# A minibinder against a DUF309 domain-containing protein

The target was a DUF309 domain-containing protein from Pseudomonadota: MTDAEFLAALESARLSPAEFGHRAHLRAAWLYLSGRPFLEACIAMRDSLQRFAASIGKAGLYHETITLAFMSLVAEQMARHPGADWQTLLRLEPELCERDLLSRYYSPERLQDAAARHVLLLNPRAAQEGKEAAST

The starting design was a 69-residue minibinder: MTLDELAKELFDKNFPEFSEEERKEMREEMIDTLQWPGLEGISQEEQRKVFEEMKDVFAEAIKIKRAEQ

The predicted pose of the binder on its target:
Amino acid sequence: MTDAEFLAALESARLSPAEFGHRAHLRAAWLYLSGRPFLEACIAMRDSLQRFAASIGKAGLYHETITLAFMSLVAEQMARHPGADWQTLLRLEPELCERDLLSRYYSPERLQDAAARHVLLLNPRAAQEGKEAAST
Amino acid sequence: MTLDELAKELFDKNFPEFSEEERKEMREEMIDTLQWPGLEGISQEEQRKVFEEMKDVFAEAIKIKRAEQ
């Protein structure tokens, strides 16, 4: 399946759940990020994930914090590897494929906060890295 | 309880006709696919509901994959 065929299938909810594992999610993230600015890619990804969740009977399953954290991680690695396609990117940065990657950034309790489904939550580790020095 | 332990409980109960290796593949594929939609970001009660609703989809997917060799 080409990248164009893959996105078309995802966007029309024709992908089987068994065809949409973590690597396929990363493929979609890369494709959206390759074609548009970050925030527009996040909107496109959210729309596709919500449509997929609805197609499996779980329209409320979408998780904003998880989704945006992964979109950010993929975008960061794309900036470090200009010109890499998604297969090359995943070979160069295999950590993106780790099932528990987000445990480096969020506690389970933080991700279970109901607000995390609707907005990007900052966590103590993310806040400690970038925002502890000064406030405005 | 881990997501794997929760899913194992479900697949062992509902699909005893499959091998342990086949049930492991079913639950791992289910968890992998549902990771981004926020499976880890909901209560264990809700995770059970999602797994109960999705178990047959992933069991069928593994049956088809196995038949295709």
């Amino acid at each position: 399946m080409t990248d164009a065929e893959f996105l078309a299938a995802l966007e029309s909810a024709r992908l089987s759940p068994a065809e949409f594992g973590h690597r396929a999610h990363l493929r979609a993230a890369w494709l959206y990020l390759s074609g548009r600015p970050f925030l527009e890619a996040c909107i496109a990804m959210r729309d596709s994930l919500q449509r997929f969740a609805a197609s499996i009977g779980k329209a409320g399953l979408y998780h904003e914090t998880i989704t945006l954290a992964f979109m950010s991680l993929v975008a960061e690695q794309m900036a470090r590897h200009p010109g890499a396609d998604w297969q090359t990117l995943l070979r160069l940065e295999p950590e993106l494929c780790e099932r528990d990657l987000l445990s480096r950034y969020y506690s389970p309790e933080r991700l279970q906060d109901a607000a995390a489904r609707h907005v990007l939550l900052l966590n103590p580790r993310a806040a400690q890295e970038g925002k502890e020095a000064a406030s405005t | 309880m881990t997501l794997d332990e929760l899913a194992k409980e479900l697949f062992d109960k509902n699909f005893p006709e499959f091998s342990e290796e086949e049930r492991k593949e079913m639950r791992e594929e289910m968890i992998d696919t549902l990771q981004w939609p926020g499976l880890e970001g909901i209560s264990q009660e809700e995770q059970r509901k999602v797994f109960e609703e999705m178990k047959d989809v992933f069991a069928e997917a593994i049956k088809i994959k196995r038949a295709e060799q």

Its helix 2 lay against the target, with Trp36 in a pocket formed by target His22, His25, Met45, Leu49 and Phe70, and Asp32 and Thr33 hydrogen-bonded to the target's backbone. Helix 3 met target Pro17, Ile56 and Lys58. All structures and binding outcomes here came from a prediction model, not from laboratory measurement.

## The end of helix 2 and helix 3

Step 1, p.Pro37Gly, was predicted to bind better and became the working design. Proline, at the end of helix 2, had rested on target Leu61, whereas glycine only grazed Leu61 and His63. Binder Phe58 also reached target Ala18. Removing the rigid ring may have let the helix settle more comfortably.

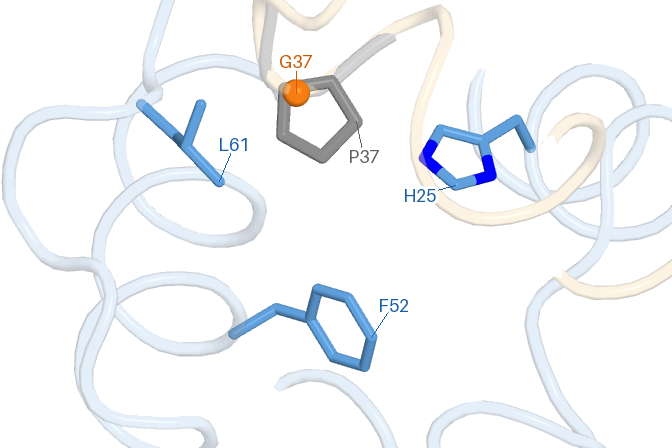
Close-up of p.Pro37Gly, with the old side chain gray, the new one orange, and target His25, Phe52 and Leu61 blue. Each close-up shows one of several predicted models, with close polar atoms joined by dashes; a bond that most other predictions lack is treated as absent in the text.

Step 2 combined p.Glu45Ala and p.Glu53Asp in helix 3 and scored level with the working design, so neither was kept. Position 45 made no lasting contact in either form. The shorter Asp53 retained the salt bridge to target Lys58, while nearby packing shifted.

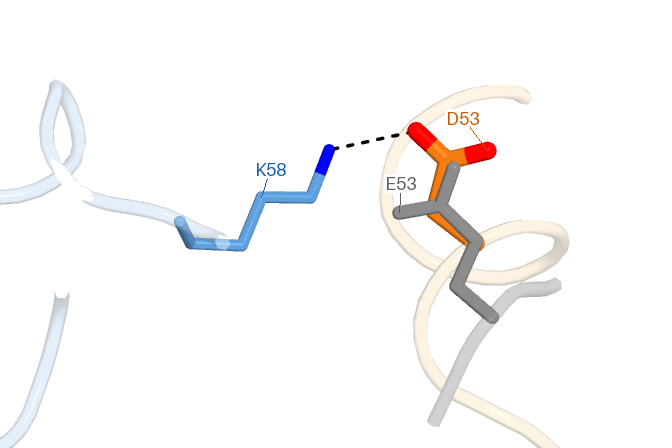
The p.Glu53Asp replacement beside target Lys58.

In step 3, p.Glu45Asp was predicted to be harmless but no improvement, and was left out. Neither acid held on to the target, suggesting that side-chain length mattered little here.

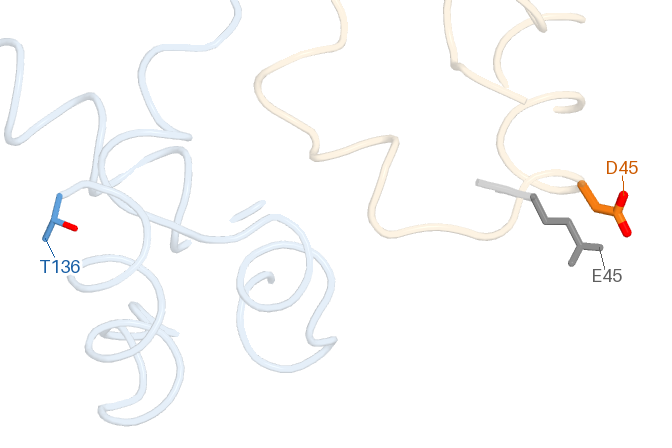
The p.Glu45Asp replacement, with target Thr136.

Step 4, p.Met54Phe, was predicted to bind worse and was dropped. Methionine in helix 3 had lain against target Pro17 and Ile56; phenylalanine met Ile56 and Lys58 instead, and binder Val50 lost Lys58. A flexible chain may have suited this surface better than a stiff ring.

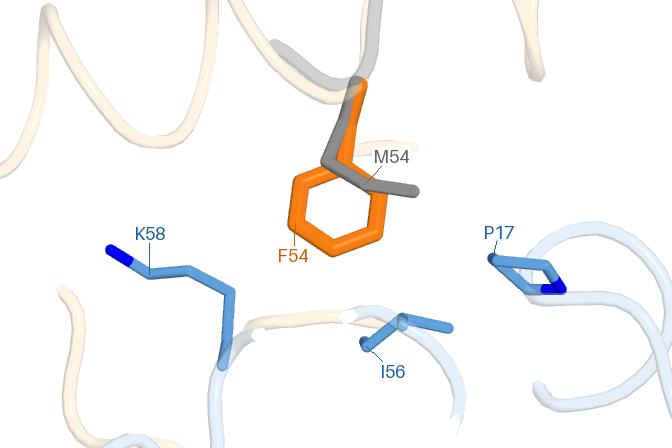
The p.Met54Phe replacement among target Pro17, Ile56 and Lys58.

## Helix 2 and the following loop

Step 5, p.Trp36Ser, scored about the same as the working design and was not adopted. Serine gave up tryptophan's packing against target His22, Leu26, Met45, Leu49 and Phe70, but kept the His25 contact and a hydrogen bond to His22. That bond, and a new backbone hydrogen bond between binder Ile42 and target Gln112, may have offset the emptier pocket.

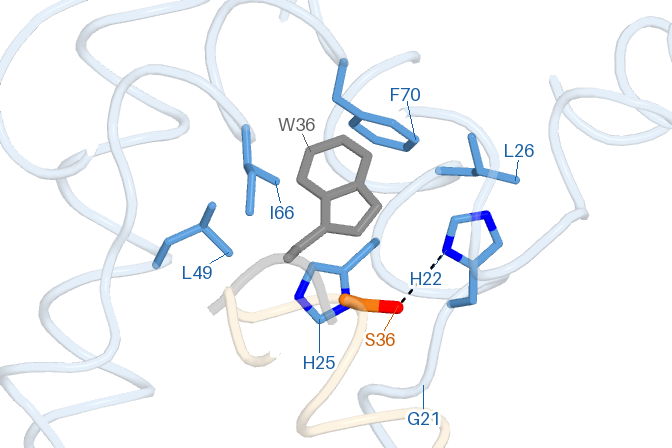
The p.Trp36Ser replacement, with target residues including His22, His25, Leu49 and Phe70.

With p.Thr33Leu and p.Gly38Glu, step 6 was far less likely to bind, by the model, and was discarded. Thr33 had hydrogen-bonded to the backbone of target Pro17 and Phe20 and leaned on Phe52, while Gly38 in the loop skimmed the surface. The variant could not be placed reliably. Either the lost hydroxyl or a charged side chain crowding the loop could have been responsible.

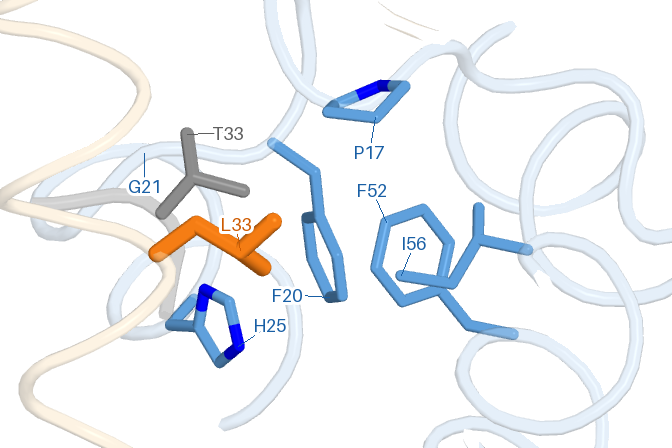
The p.Thr33Leu replacement near target Pro17, Phe20 and Phe52.

Step 7 introduced p.Glu40Met and p.Gly41Tyr, scored above the working design and took its place. Both loop positions had hardly reached the target. Now Met40 lay against target Arg99, and Tyr41 covered Ile66, Pro108 and Leu111, with a backbone hydrogen bond to Gln112. Binder Asp4 also formed a salt bridge with Arg99. Covering more nonpolar surface probably helped, though the two replacements could not be credited separately.

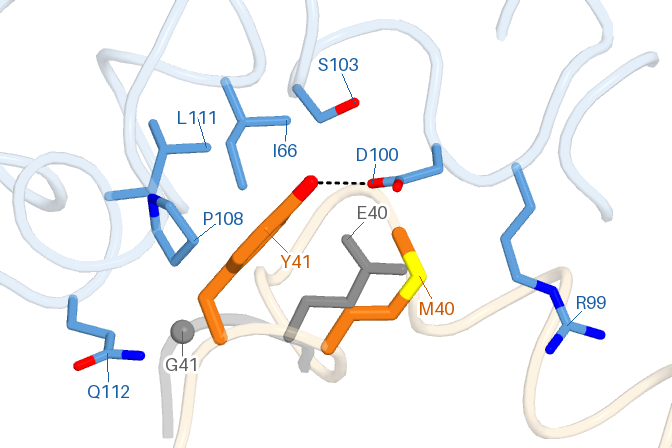
The p.Gly41Tyr and p.Glu40Met replacements near target Ile66, Arg99, Pro108, Leu111 and Gln112, with the old binder overlaid on the new pose.

Step 8, p.Asp32Phe, was predicted to be very harmful and was rejected. Aspartate in helix 2 had nestled against target Gly21 and His22, accepting a hydrogen bond from the His22 backbone. Phenylalanine could not make that bond and touched only Arg99. The site appeared to need a small polar acceptor.

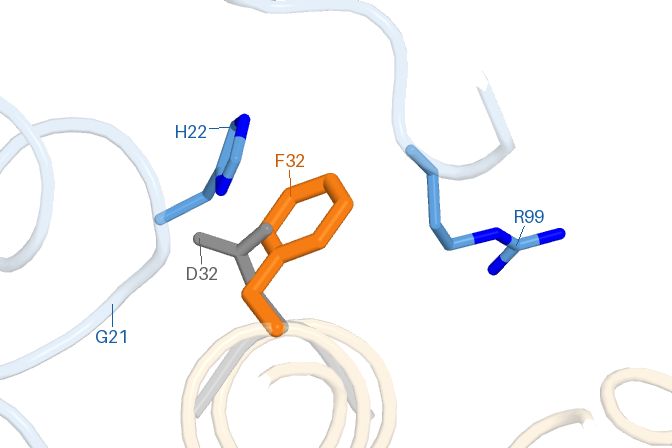
The p.Asp32Phe replacement beside target Gly21, His22 and Arg99.

In step 9, p.Trp36Val scored far below the working design and was set aside. Valine kept only target His25 from the pocket, and binder Tyr41 lost target Pro108. Serine had also vacated the pocket, so valine's inability to hydrogen-bond to His22 was a plausible difference, although the binder's loop had changed between those steps.

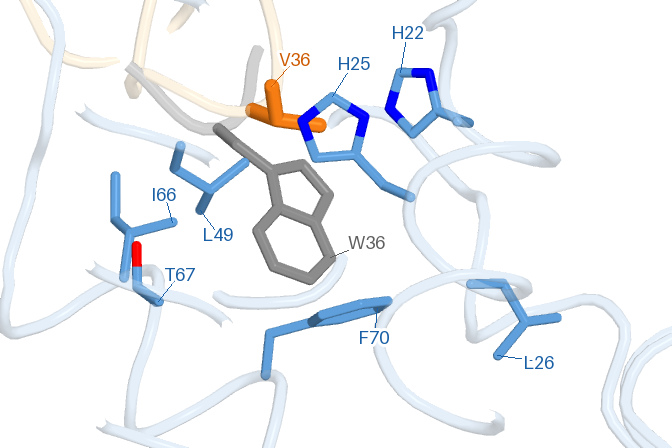
The p.Trp36Val replacement, with target residues including His22, His25, Leu49 and Phe70.

## Helix 3, the loop and helix 2

Step 10, p.Met54Pro, was predicted to bind much worse and was not kept. Methionine's contacts with target Ile56 and Lys58 vanished, and binder Leu34 and Val50 met Lys58 instead. Proline lacks the backbone hydrogen that a helix relies on, so it may also have distorted helix 3.

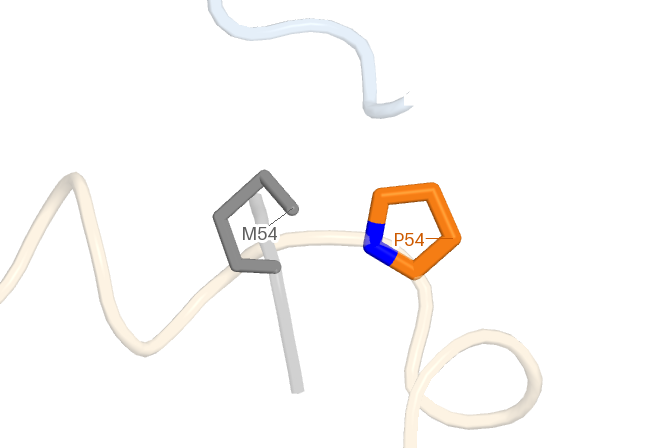
The p.Met54Pro replacement, with the old binder overlaid on the new pose and no target residue near enough to draw.

Step 11 paired p.Tyr41Phe with p.Met54Trp and was less likely to bind, by the model, so both were dropped. Phe41 exchanged target Ile66 for Leu102 and Ser103, keeping its other contacts, while Trp54 added Leu61 to Ile56 and Lys58. The broader packing did not explain the decline. A ring at position 54 had been unfavorable in step 4, but the missing tyrosine hydroxyl might also have mattered.

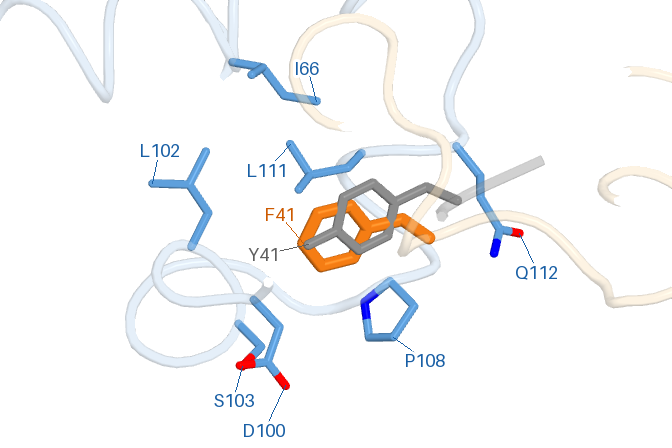
The p.Tyr41Phe replacement, with target residues including Ile66, Leu102, Ser103 and Leu111.

Step 12, p.Leu34Lys with p.Gly37Lys, scored far below the working design and was discarded. In helix 2, Leu34 had rested on target Leu61, and the Gly37 backbone had hydrogen-bonded to target Arg117. The model found no dependable arrangement for the variant. Two long, positive side chains may have been hard to accommodate beside a leucine and an arginine, but neither was tried alone.

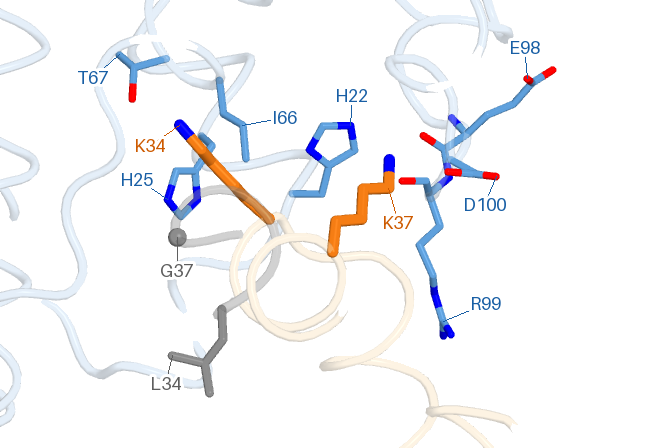
The p.Leu34Lys and p.Gly37Lys replacements overlaid on the earlier design's pose, with target residues including His22, Ile66 and Arg99.

In step 13, p.Ile64Glu was predicted to be helpful and entered the working design. Neither residue at this helix 3 position had a stable contact with the target. Elsewhere, binder Glu29 gained a hydrogen bond to the target Gly21 backbone, binder Ala61 replaced Val57 against target Pro17, and binder Tyr41 lost Pro108. Any benefit was presumably indirect, perhaps through a small shift of the helices.

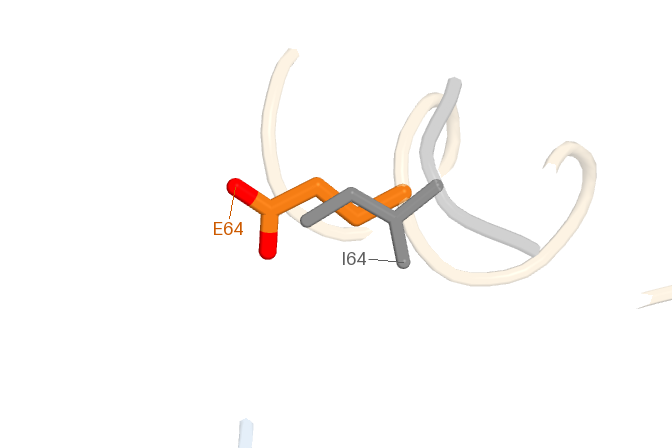
The p.Ile64Glu replacement, with no target residue near enough to draw.

Step 14, p.Glu53Asp alone, was predicted to bind worse and was left out. The salt bridge to target Lys58 survived, but the new contacts of binder Glu29 and Ala61 disappeared. Since this replacement had been part of a neutral pair in step 2, its cost may have depended on the arrangement reached in step 13.

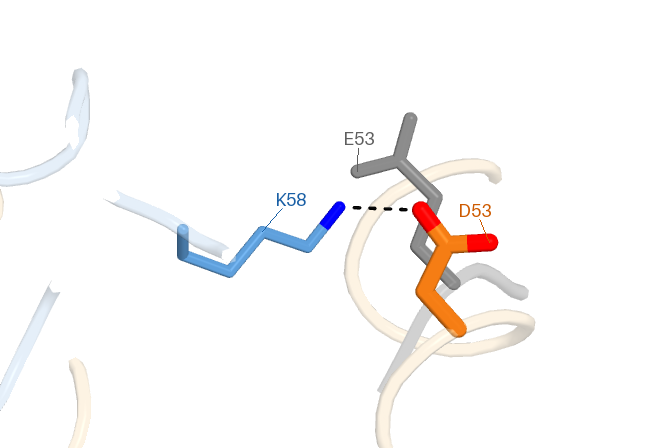
The p.Glu53Asp replacement next to target Lys58.

Step 15, p.Glu29Lys, scored below the working design and was rejected. Lysine in helix 2 still touched target Ala18 but lost the hydrogen bond to the Gly21 backbone, and binder Ala61 left target Pro17. Lysine's side chain cannot accept a hydrogen bond as glutamate's does, which probably contributed.

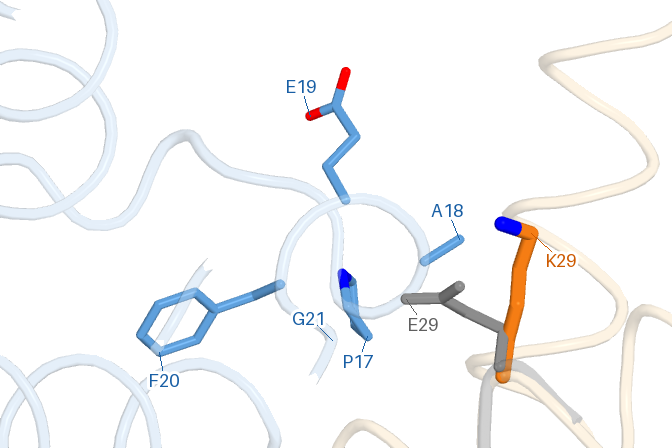
The p.Glu29Lys replacement along target Pro17 to Gly21.

Step 16 made p.Tyr41Glu and p.Glu53Lys, was predicted to be very harmful and was not carried forward. Glu41 kept target Leu111 and the backbone bond to Gln112, but lost Ile66 and tyrosine's hydrogen bond to Asp100. Lys53 lost the salt bridge to target Lys58 and merely brushed Gly57. Each replacement brought a charge near a like charge, so either could have contributed.

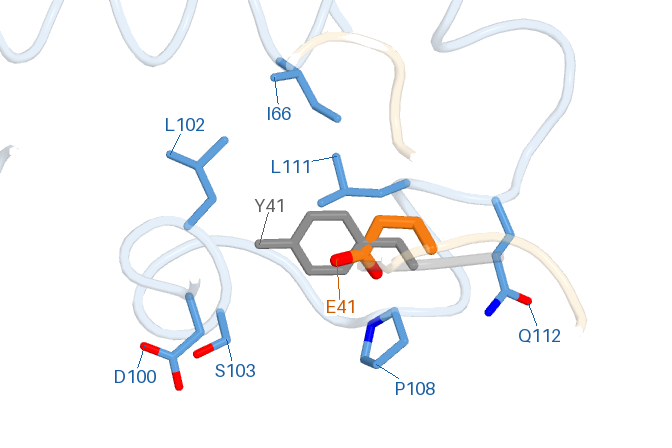
The p.Tyr41Glu replacement, with target residues including Ile66, Asp100, Leu111 and Gln112.

## The interface as a whole

The best design came from step 13 and carried p.Pro37Gly, p.Glu40Met, p.Gly41Tyr and p.Ile64Glu. It was predicted to bind far better than the start, with a confidently modelled interface.

Its sequence was: MTLDELAKELFDKNFPEFSEEERKEMREEMIDTLQWGGLMYISQEEQRKVFEEMKDVFAEAIKEKRAEQ

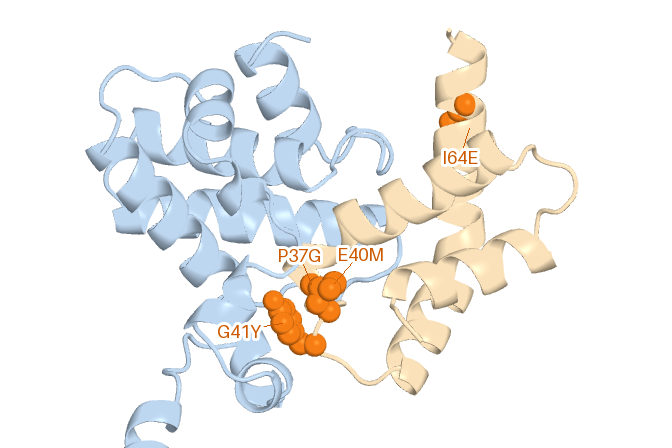
The whole final complex, with the target pale blue, the binder pale orange and side chains that differ from the start as orange spheres.

The predictions favored a binder whose helix 2 hydrogen-bonded to the target's backbone from Pro17 to His22, through Glu29, Asp32 and Thr33. Binder position 36 appeared to need a hydrogen bond to target His22, with tryptophan also filling the pocket, and position 37 did better with glycine than proline. In the loop, the favored pair was Met40 against target Arg99 and Tyr41 against target Ile66, Leu111 and Asp100. In helix 3, the model preferred Glu53 and a flexible Met54 beside target Lys58, and glutamate at position 64, away from the interface.

The replacements to avoid, by these predictions, were lysine at 29, phenylalanine at 32, valine at 36, and phenylalanine or proline at 54. Leu33 with Glu38, lysines at 34 and 37, Phe41 with Trp54, and Glu41 with Lys53 were disfavored as pairs.